Shaping a minibinder for a DUF2383 domain-containing protein

The starting design is a 63-residue minibinder that lays two helices against a helical surface of its target, a DUF2383 domain-containing protein from Lachnoclostridium.

Target sequence: MANEDTICLLKECNAGVKMAVKSFDEVMDRIKSLEMRQKLEESRSKHKEIEEKTESRLKDYGEEEKEPSKMATAMAWMKINVKYATEPTDSEIASLMIDGCNMGIQSISRYFNKYPAAHEEVKKMVDDIVKLEQKLMDELRFYLN

Starting binder sequence: SEEELEALTEQVLGLVGQAATTKAKLAATSSNDEIKEYKRQLRELLAQADVIHARYMKIKYAM

From the binder's first helix, Thr9, Val12, Val16, Ala19 and Ala20 cover a largely hydrophobic strip running from target Lys70 to Met78, and Lys23 hydrogen-bonds to target Asn81. From the second, Leu42, Leu46, Ala49, His53 and Tyr56 lie along target Met71, Met75, Met78, Val82 and Lys83. Every structure and binding effect described here is computed, and none is measured.

1. Binder Leu8 to Met with Asp50 to Leu gives no predicted gain or loss. Position 8 grazes target Met71 with either side chain. Leu50 rests on target Met75, which the aspartate only brushed, but this extra hydrophobic contact brings no evident benefit, so the starting design stays.

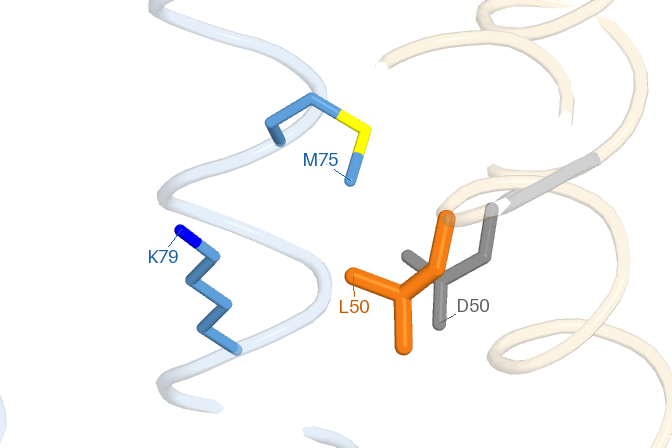
Binder Asp50 to Leu beside target Met75 and Lys79, with the old side chain gray, the new one orange and target residues blue. Here and below, any dashes link polar atoms that lie close in one sampled model; the description keeps to bonds found in a majority of the models.

2. For Leu8 to Val, Val16 to Ala and Ala19 to Arg, the computed result is much weaker binding. Binder Val16 and Ala19 both sat against target Trp77 and Met78. The mutant cannot be placed reliably, but shrinking one hydrophobic residue and putting a long, charged one beside it plausibly spoils that fit.

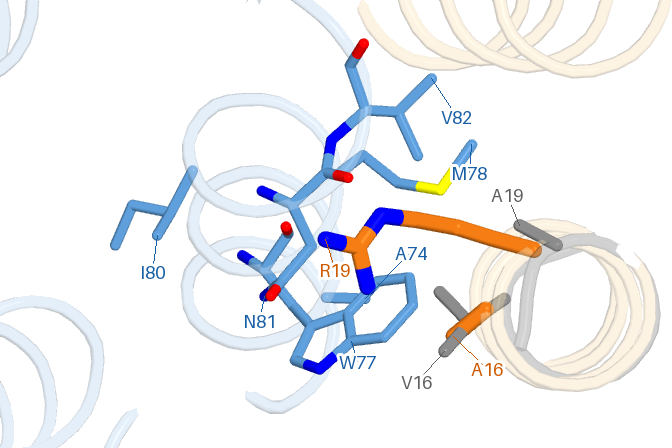
Binder Ala19 to Arg and Val16 to Ala, overlaid on the earlier pose near target Ala74, Trp77, Met78 and Asn81.

3. Val16 to Trp with Ala49 to Arg makes a worse binder, by prediction. The valine nestled among target Ala74, Trp77 and Met78, and the alanine lay against target Met75. The new arrangement is uncertain, though either large replacement could hold the helices away from the target.

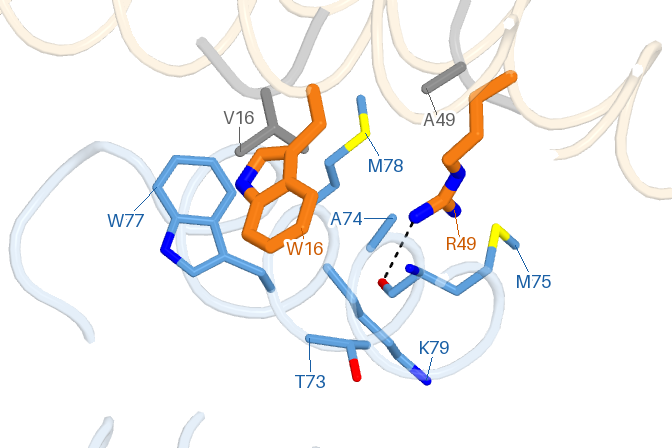
Binder Val16 to Trp and Ala49 to Arg, with target Ala74, Met75, Trp77 and Met78.

4. Following Leu13 to Gln and Val16 to Asn, the modelled complex shows impaired binding. Leu13 only skimmed target Ala74, whereas Val16 was central. No dependable structure emerges, but asparagine is the likelier culprit, since its amide needs hydrogen-bond partners that this nonpolar patch is ill suited to supply.

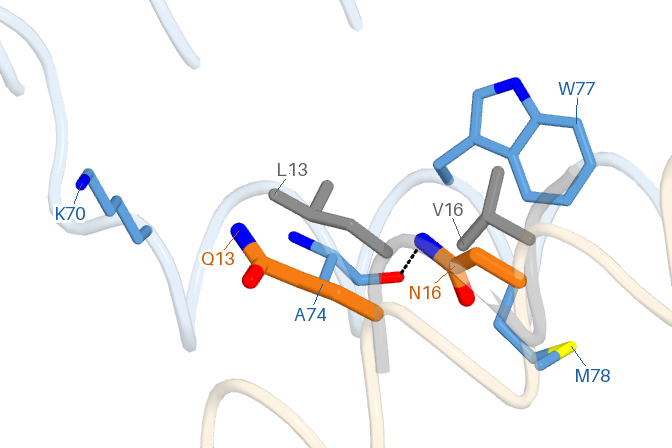
Binder Val16 to Asn and Leu13 to Gln, with target Lys70, Ala74, Trp77 and Met78.

5. There is reason to expect that Ala19 to Gly with Leu42 to Ile weakens binding. Glycine removes the methyl group that met target Trp77 and Met78, and it tends to loosen helices. Isoleucine branches closer to the backbone than the leucine that touched target Val82. With the mutant's placement in doubt, either could be responsible.

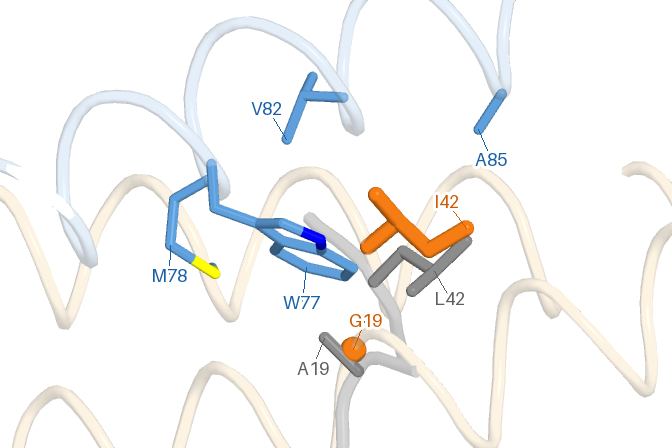
Binder Leu42 to Ile and Ala19 to Gly, with target Trp77, Met78, Val82 and Ala85.

6. The mutant carrying Leu8 to Met and Asp50 to Pro is dropped, as it is predicted to bind worse. Its contacts are unresolved, and the original residues hardly reached target Met71 and Met75. Met8 was tolerated in mutant 1, which points to proline disrupting the backbone hydrogen bonds of the second helix.

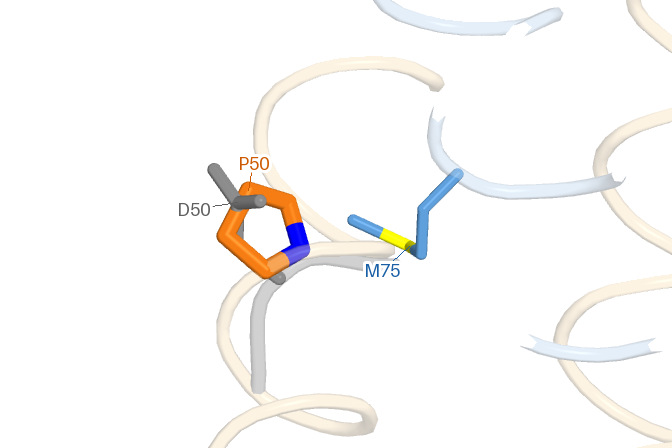
Binder Asp50 to Pro beside target Met75.

7. Computed binding for Val12 to Phe, Val16 to Ala and His53 to Ile is far weaker, and no trustworthy pose results. Binder Val12 and His53 both leaned on target Met71, with His53 also reaching target Met75. Reshaping both while trimming Val16 may crowd one part of the interface and hollow out another.

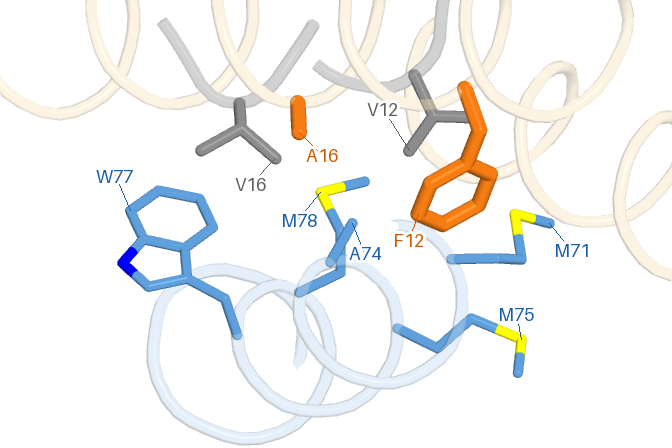
Binder Val12 to Phe and Val16 to Ala, with target Met71, Ala74, Met75, Trp77 and Met78.

8. Leu15 to Met with Leu45 to Ile brings no real change in predicted binding. Both binder positions sit at the fringe of target Met78, before and after. Such marginal sites seem to tolerate one hydrophobic side chain in place of another, and the starting design remains the best so far.

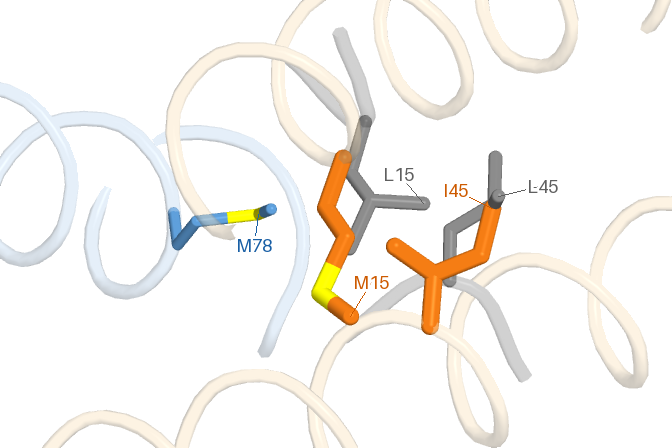
Binder Leu45 to Ile and Leu15 to Met near target Met78.

9. After Thr9 to Phe, Val16 to Trp and Ala49 to Trp, predicted binding is severely impaired. These small residues fitted closely against the target, Thr9 at Lys70 and Met71, Val16 around Trp77, and Ala49 at Met75. The mutant has no convincing placement, probably because the aromatic rings need more room than the interface offers.

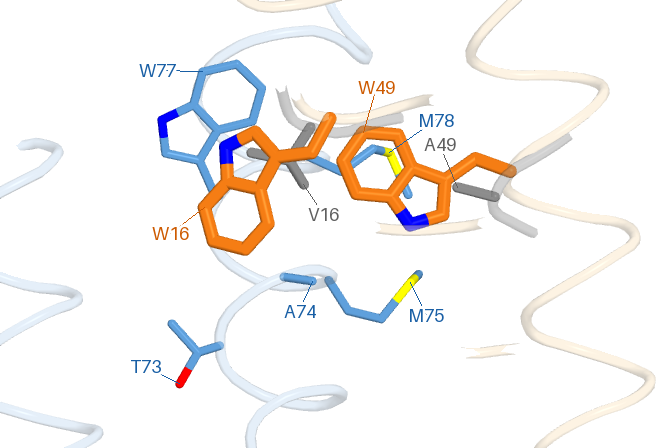
Binder Val16 to Trp and Ala49 to Trp, with target Ala74, Met75, Trp77 and Met78.

10. Leu42 to Phe, Ala49 to Leu and Asp50 to Gln are together expected to make binding much weaker. The first two swaps add bulk where the binder already met target Val82 and Met75, while the third alters a peripheral residue. Crowding is a reasonable guess, although the new contacts cannot be established.

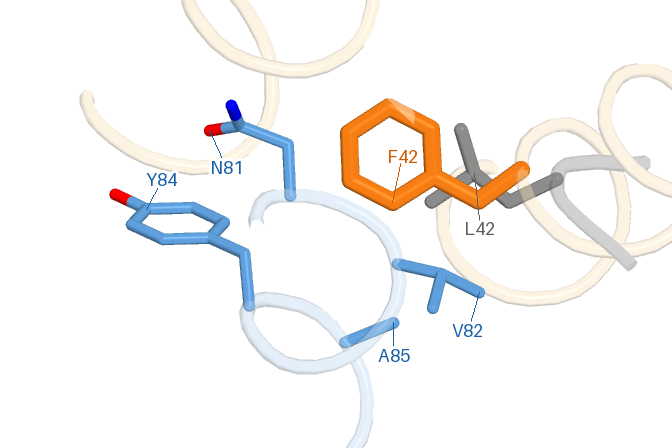
Binder Leu42 to Phe among target Asn81, Val82, Tyr84 and Ala85.

11. The Leu42 to Phe, Tyr56 to Phe mutant is set aside, with poorer predicted binding and an uncertain pose. Position 56 loses only a hydroxyl from the ring that lay on target Met71. The greater change in shape is at position 42, so suspicion falls on the fit against target Val82.

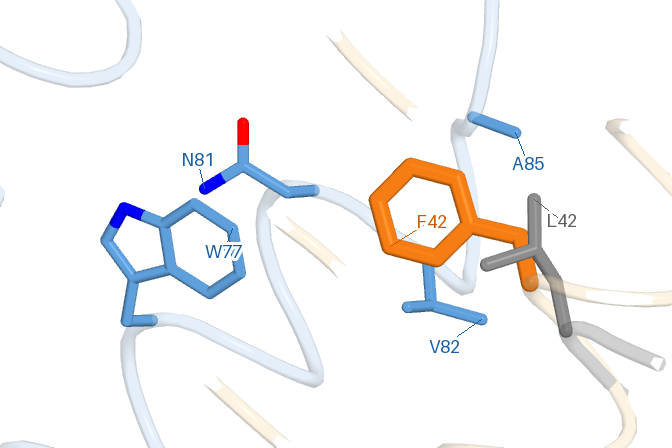
Binder Leu42 to Phe, with target Trp77, Asn81, Val82 and Ala85.

12. For Leu13 to Gln with Lys23 to Ile, computed binding is much tighter, and this becomes the best design so far. Lys23 hydrogen-bonded to target Asn81 but held its positive charge near target Arg30. Ile23 removes that charge and settles against target Asn81 and Ala85. Binder Leu26 now meets target Ala85 too, and Val12 gains target Ala74 and Met75. Gln13 stays peripheral, so relief of repulsion and closer packing at position 23 are the likely explanation, though that swap is not tested alone.

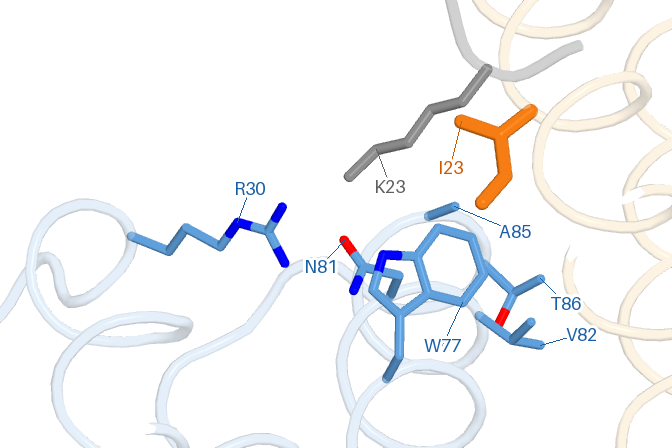
Binder Lys23 to Ile, with target Arg30, Trp77, Asn81 and Ala85.

13. Gln13 to Gly with Leu42 to Tyr yields a far worse binder in the prediction. In the best design so far, Leu42 touches target Val82 and Thr86, and Gln13 just skirts target Lys70 and Ala74. The mutant finds no secure position, perhaps because tyrosine fits badly or glycine weakens the first helix.

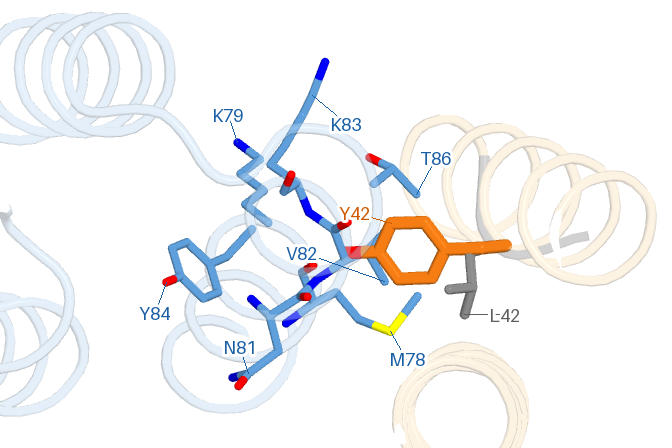
Binder Leu42 to Tyr, overlaid on the earlier pose near target Val82, Lys83 and Thr86.

14. With Leu15 to Met, Lys58 to Arg and Lys60 to His, the modelled complex shows improved binding, and all three swaps are carried forward. His60 hydrogen-bonds to target Tyr111, which the lysine scarcely reached. Met15 still only grazes target Met78, and position 58 makes no lasting contact. The new bond may account for the gain, which comes even though binder Ala49 loses a contact with target Met78.

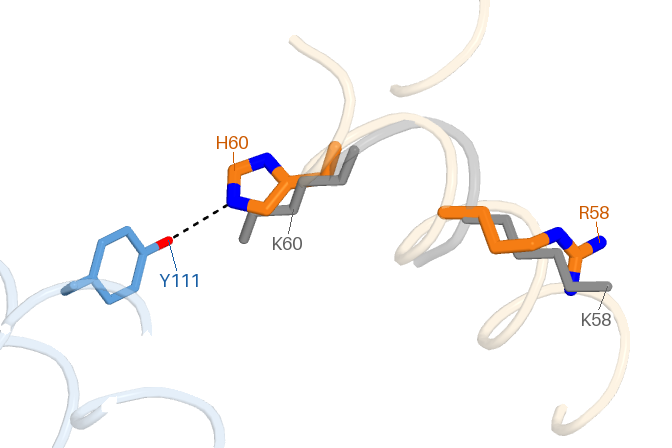
Binder Lys60 to His and Lys58 to Arg, with target Tyr111.

15. We can expect Val16 to Tyr with Tyr56 to Ser to weaken binding greatly. Tyr16 keeps target Trp77 and Met78 but loses Ala74, while Ser56 almost lets go of target Met71. Binder Met15 and Ala49 gain contact with target Met78, yet Val12 parts from target Ala74, and Ala19 from target Trp77 and Met78. The ring at position 16 appears to prop its neighbours off the surface.

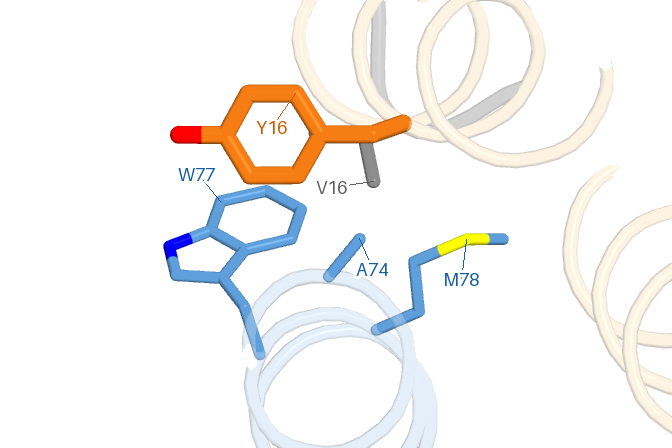
Binder Val16 to Tyr, with target Ala74, Trp77 and Met78.

16. The mutant with Leu42 to Ile, Leu45 to Arg and Asp50 to Leu is discarded, with far worse predicted binding. Ile42 retains target Val82 and Thr86, Arg45 presses on target Met78, and Leu50 on target Met75, while binder Ala19 loses target Trp77. The contacts alone hardly explain so large a drop, though arginine's charge may be costly beside methionine.

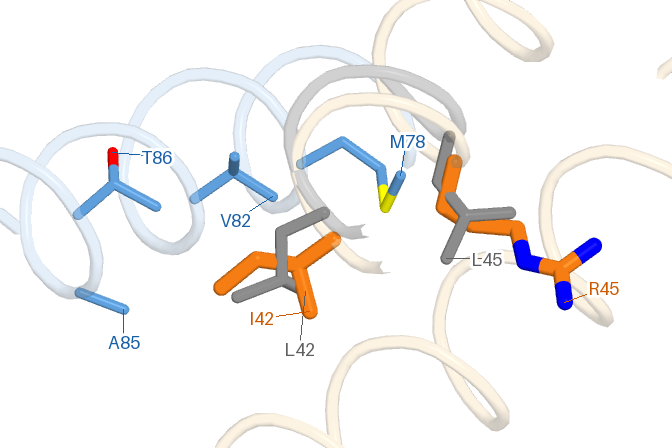
Binder Leu42 to Ile and Leu45 to Arg, with target Met78, Val82, Ala85 and Thr86.

17. Computed binding for Leu8 to Tyr, Ala20 to Leu and Arg43 to Gln is essentially unaltered, so the swaps are not kept. Tyr8 still only brushes target Met71, and Leu20 lies on target Trp77 as alanine did. Gln43 adds a hydrogen bond to target Thr86, and binder Tyr61 adds one to target Arg110. Such bonds may merely replace bonds to water.

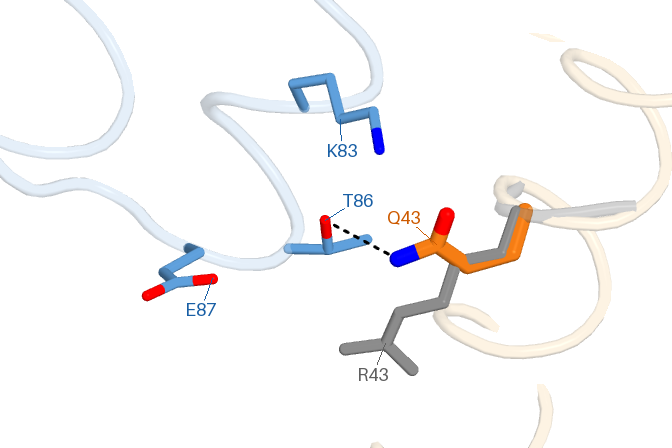
Binder Arg43 to Gln, with target Lys83, Thr86 and Glu87.

18. Arg43 to Leu with Met57 to Gln leaves predicted binding about the same and is not adopted. Leucine rests on target Thr86 much as arginine did, and position 57 has no steady partner either way. Position 43 therefore seems to accept charged, polar and hydrophobic side chains alike.

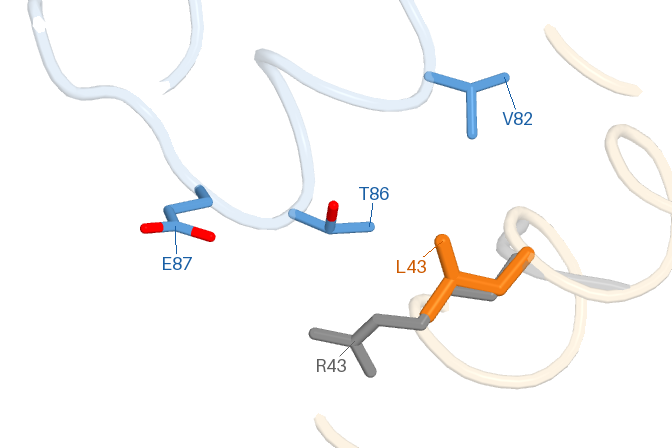
Binder Arg43 to Leu, with target Val82, Thr86 and Glu87.

19. Following Val12 to Leu and Tyr61 to Ala, modelled binding is impaired. Leu12 keeps the valine's contacts with target Met71, Ala74 and Met75, and binder Ala49 regains target Met78. However, Ala61 no longer reaches target Arg110, and binder His60 loses its bond to target Tyr111. The loss probably arises at this end of the second helix, though Leu12 may contribute.

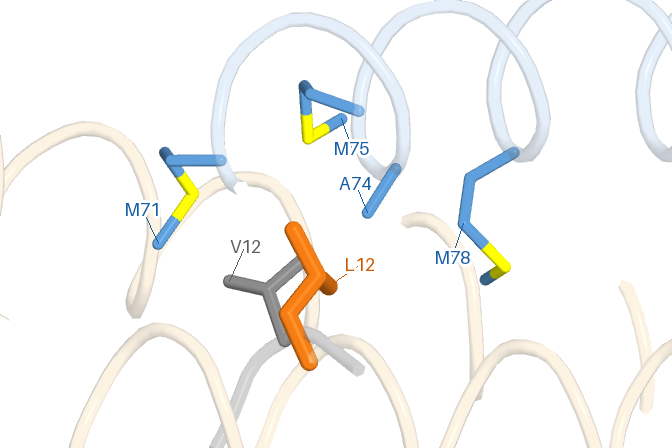
Binder Val12 to Leu, with target Met71, Ala74, Met75 and Met78.

The best design overall is mutant 14, which carries Leu13 to Gln, Leu15 to Met, Lys23 to Ile, Lys58 to Arg and Lys60 to His. Its interface is modelled with confidence, and it is predicted to bind far better than the starting design.

Final binder sequence: SEEELEALTEQVQGMVGQAATTIAKLAATSSNDEIKEYKRQLRELLAQADVIHARYMRIHYAM

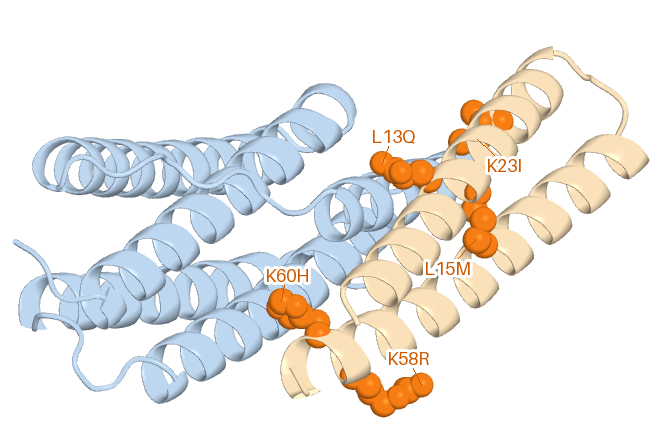
The whole final complex, with the target pale blue, the binder pale orange and side chains that differ from the start as orange spheres.

The predictions favor a close, hydrophobic fit over target Met71, Ala74, Met75, Trp77 and Met78, made by compact binder residues: Thr9, Val12, Val16, Ala19 and Ala49. Binder His53 and Tyr56 add rings against target Met71, and Leu42 and Leu46 cover target Val82. At one end, an uncharged, hydrophobic residue at binder position 23 suits target Asn81 and Ala85, supported by Leu26. At the other, binder His60 offers a hydrogen bond to target Tyr111, and Tyr61 a ring for target Arg110. Binder positions 8, 15, 20 and 43 appear more forgiving.

Because the swaps come in groups, the cautions are inferences. The predictions favor keeping Val16 and Leu42, since every mutant that replaces either fares worse. They also argue against bulk at position 49, proline or glycine within the helices, and positive charge facing the target's methionines or its Arg30.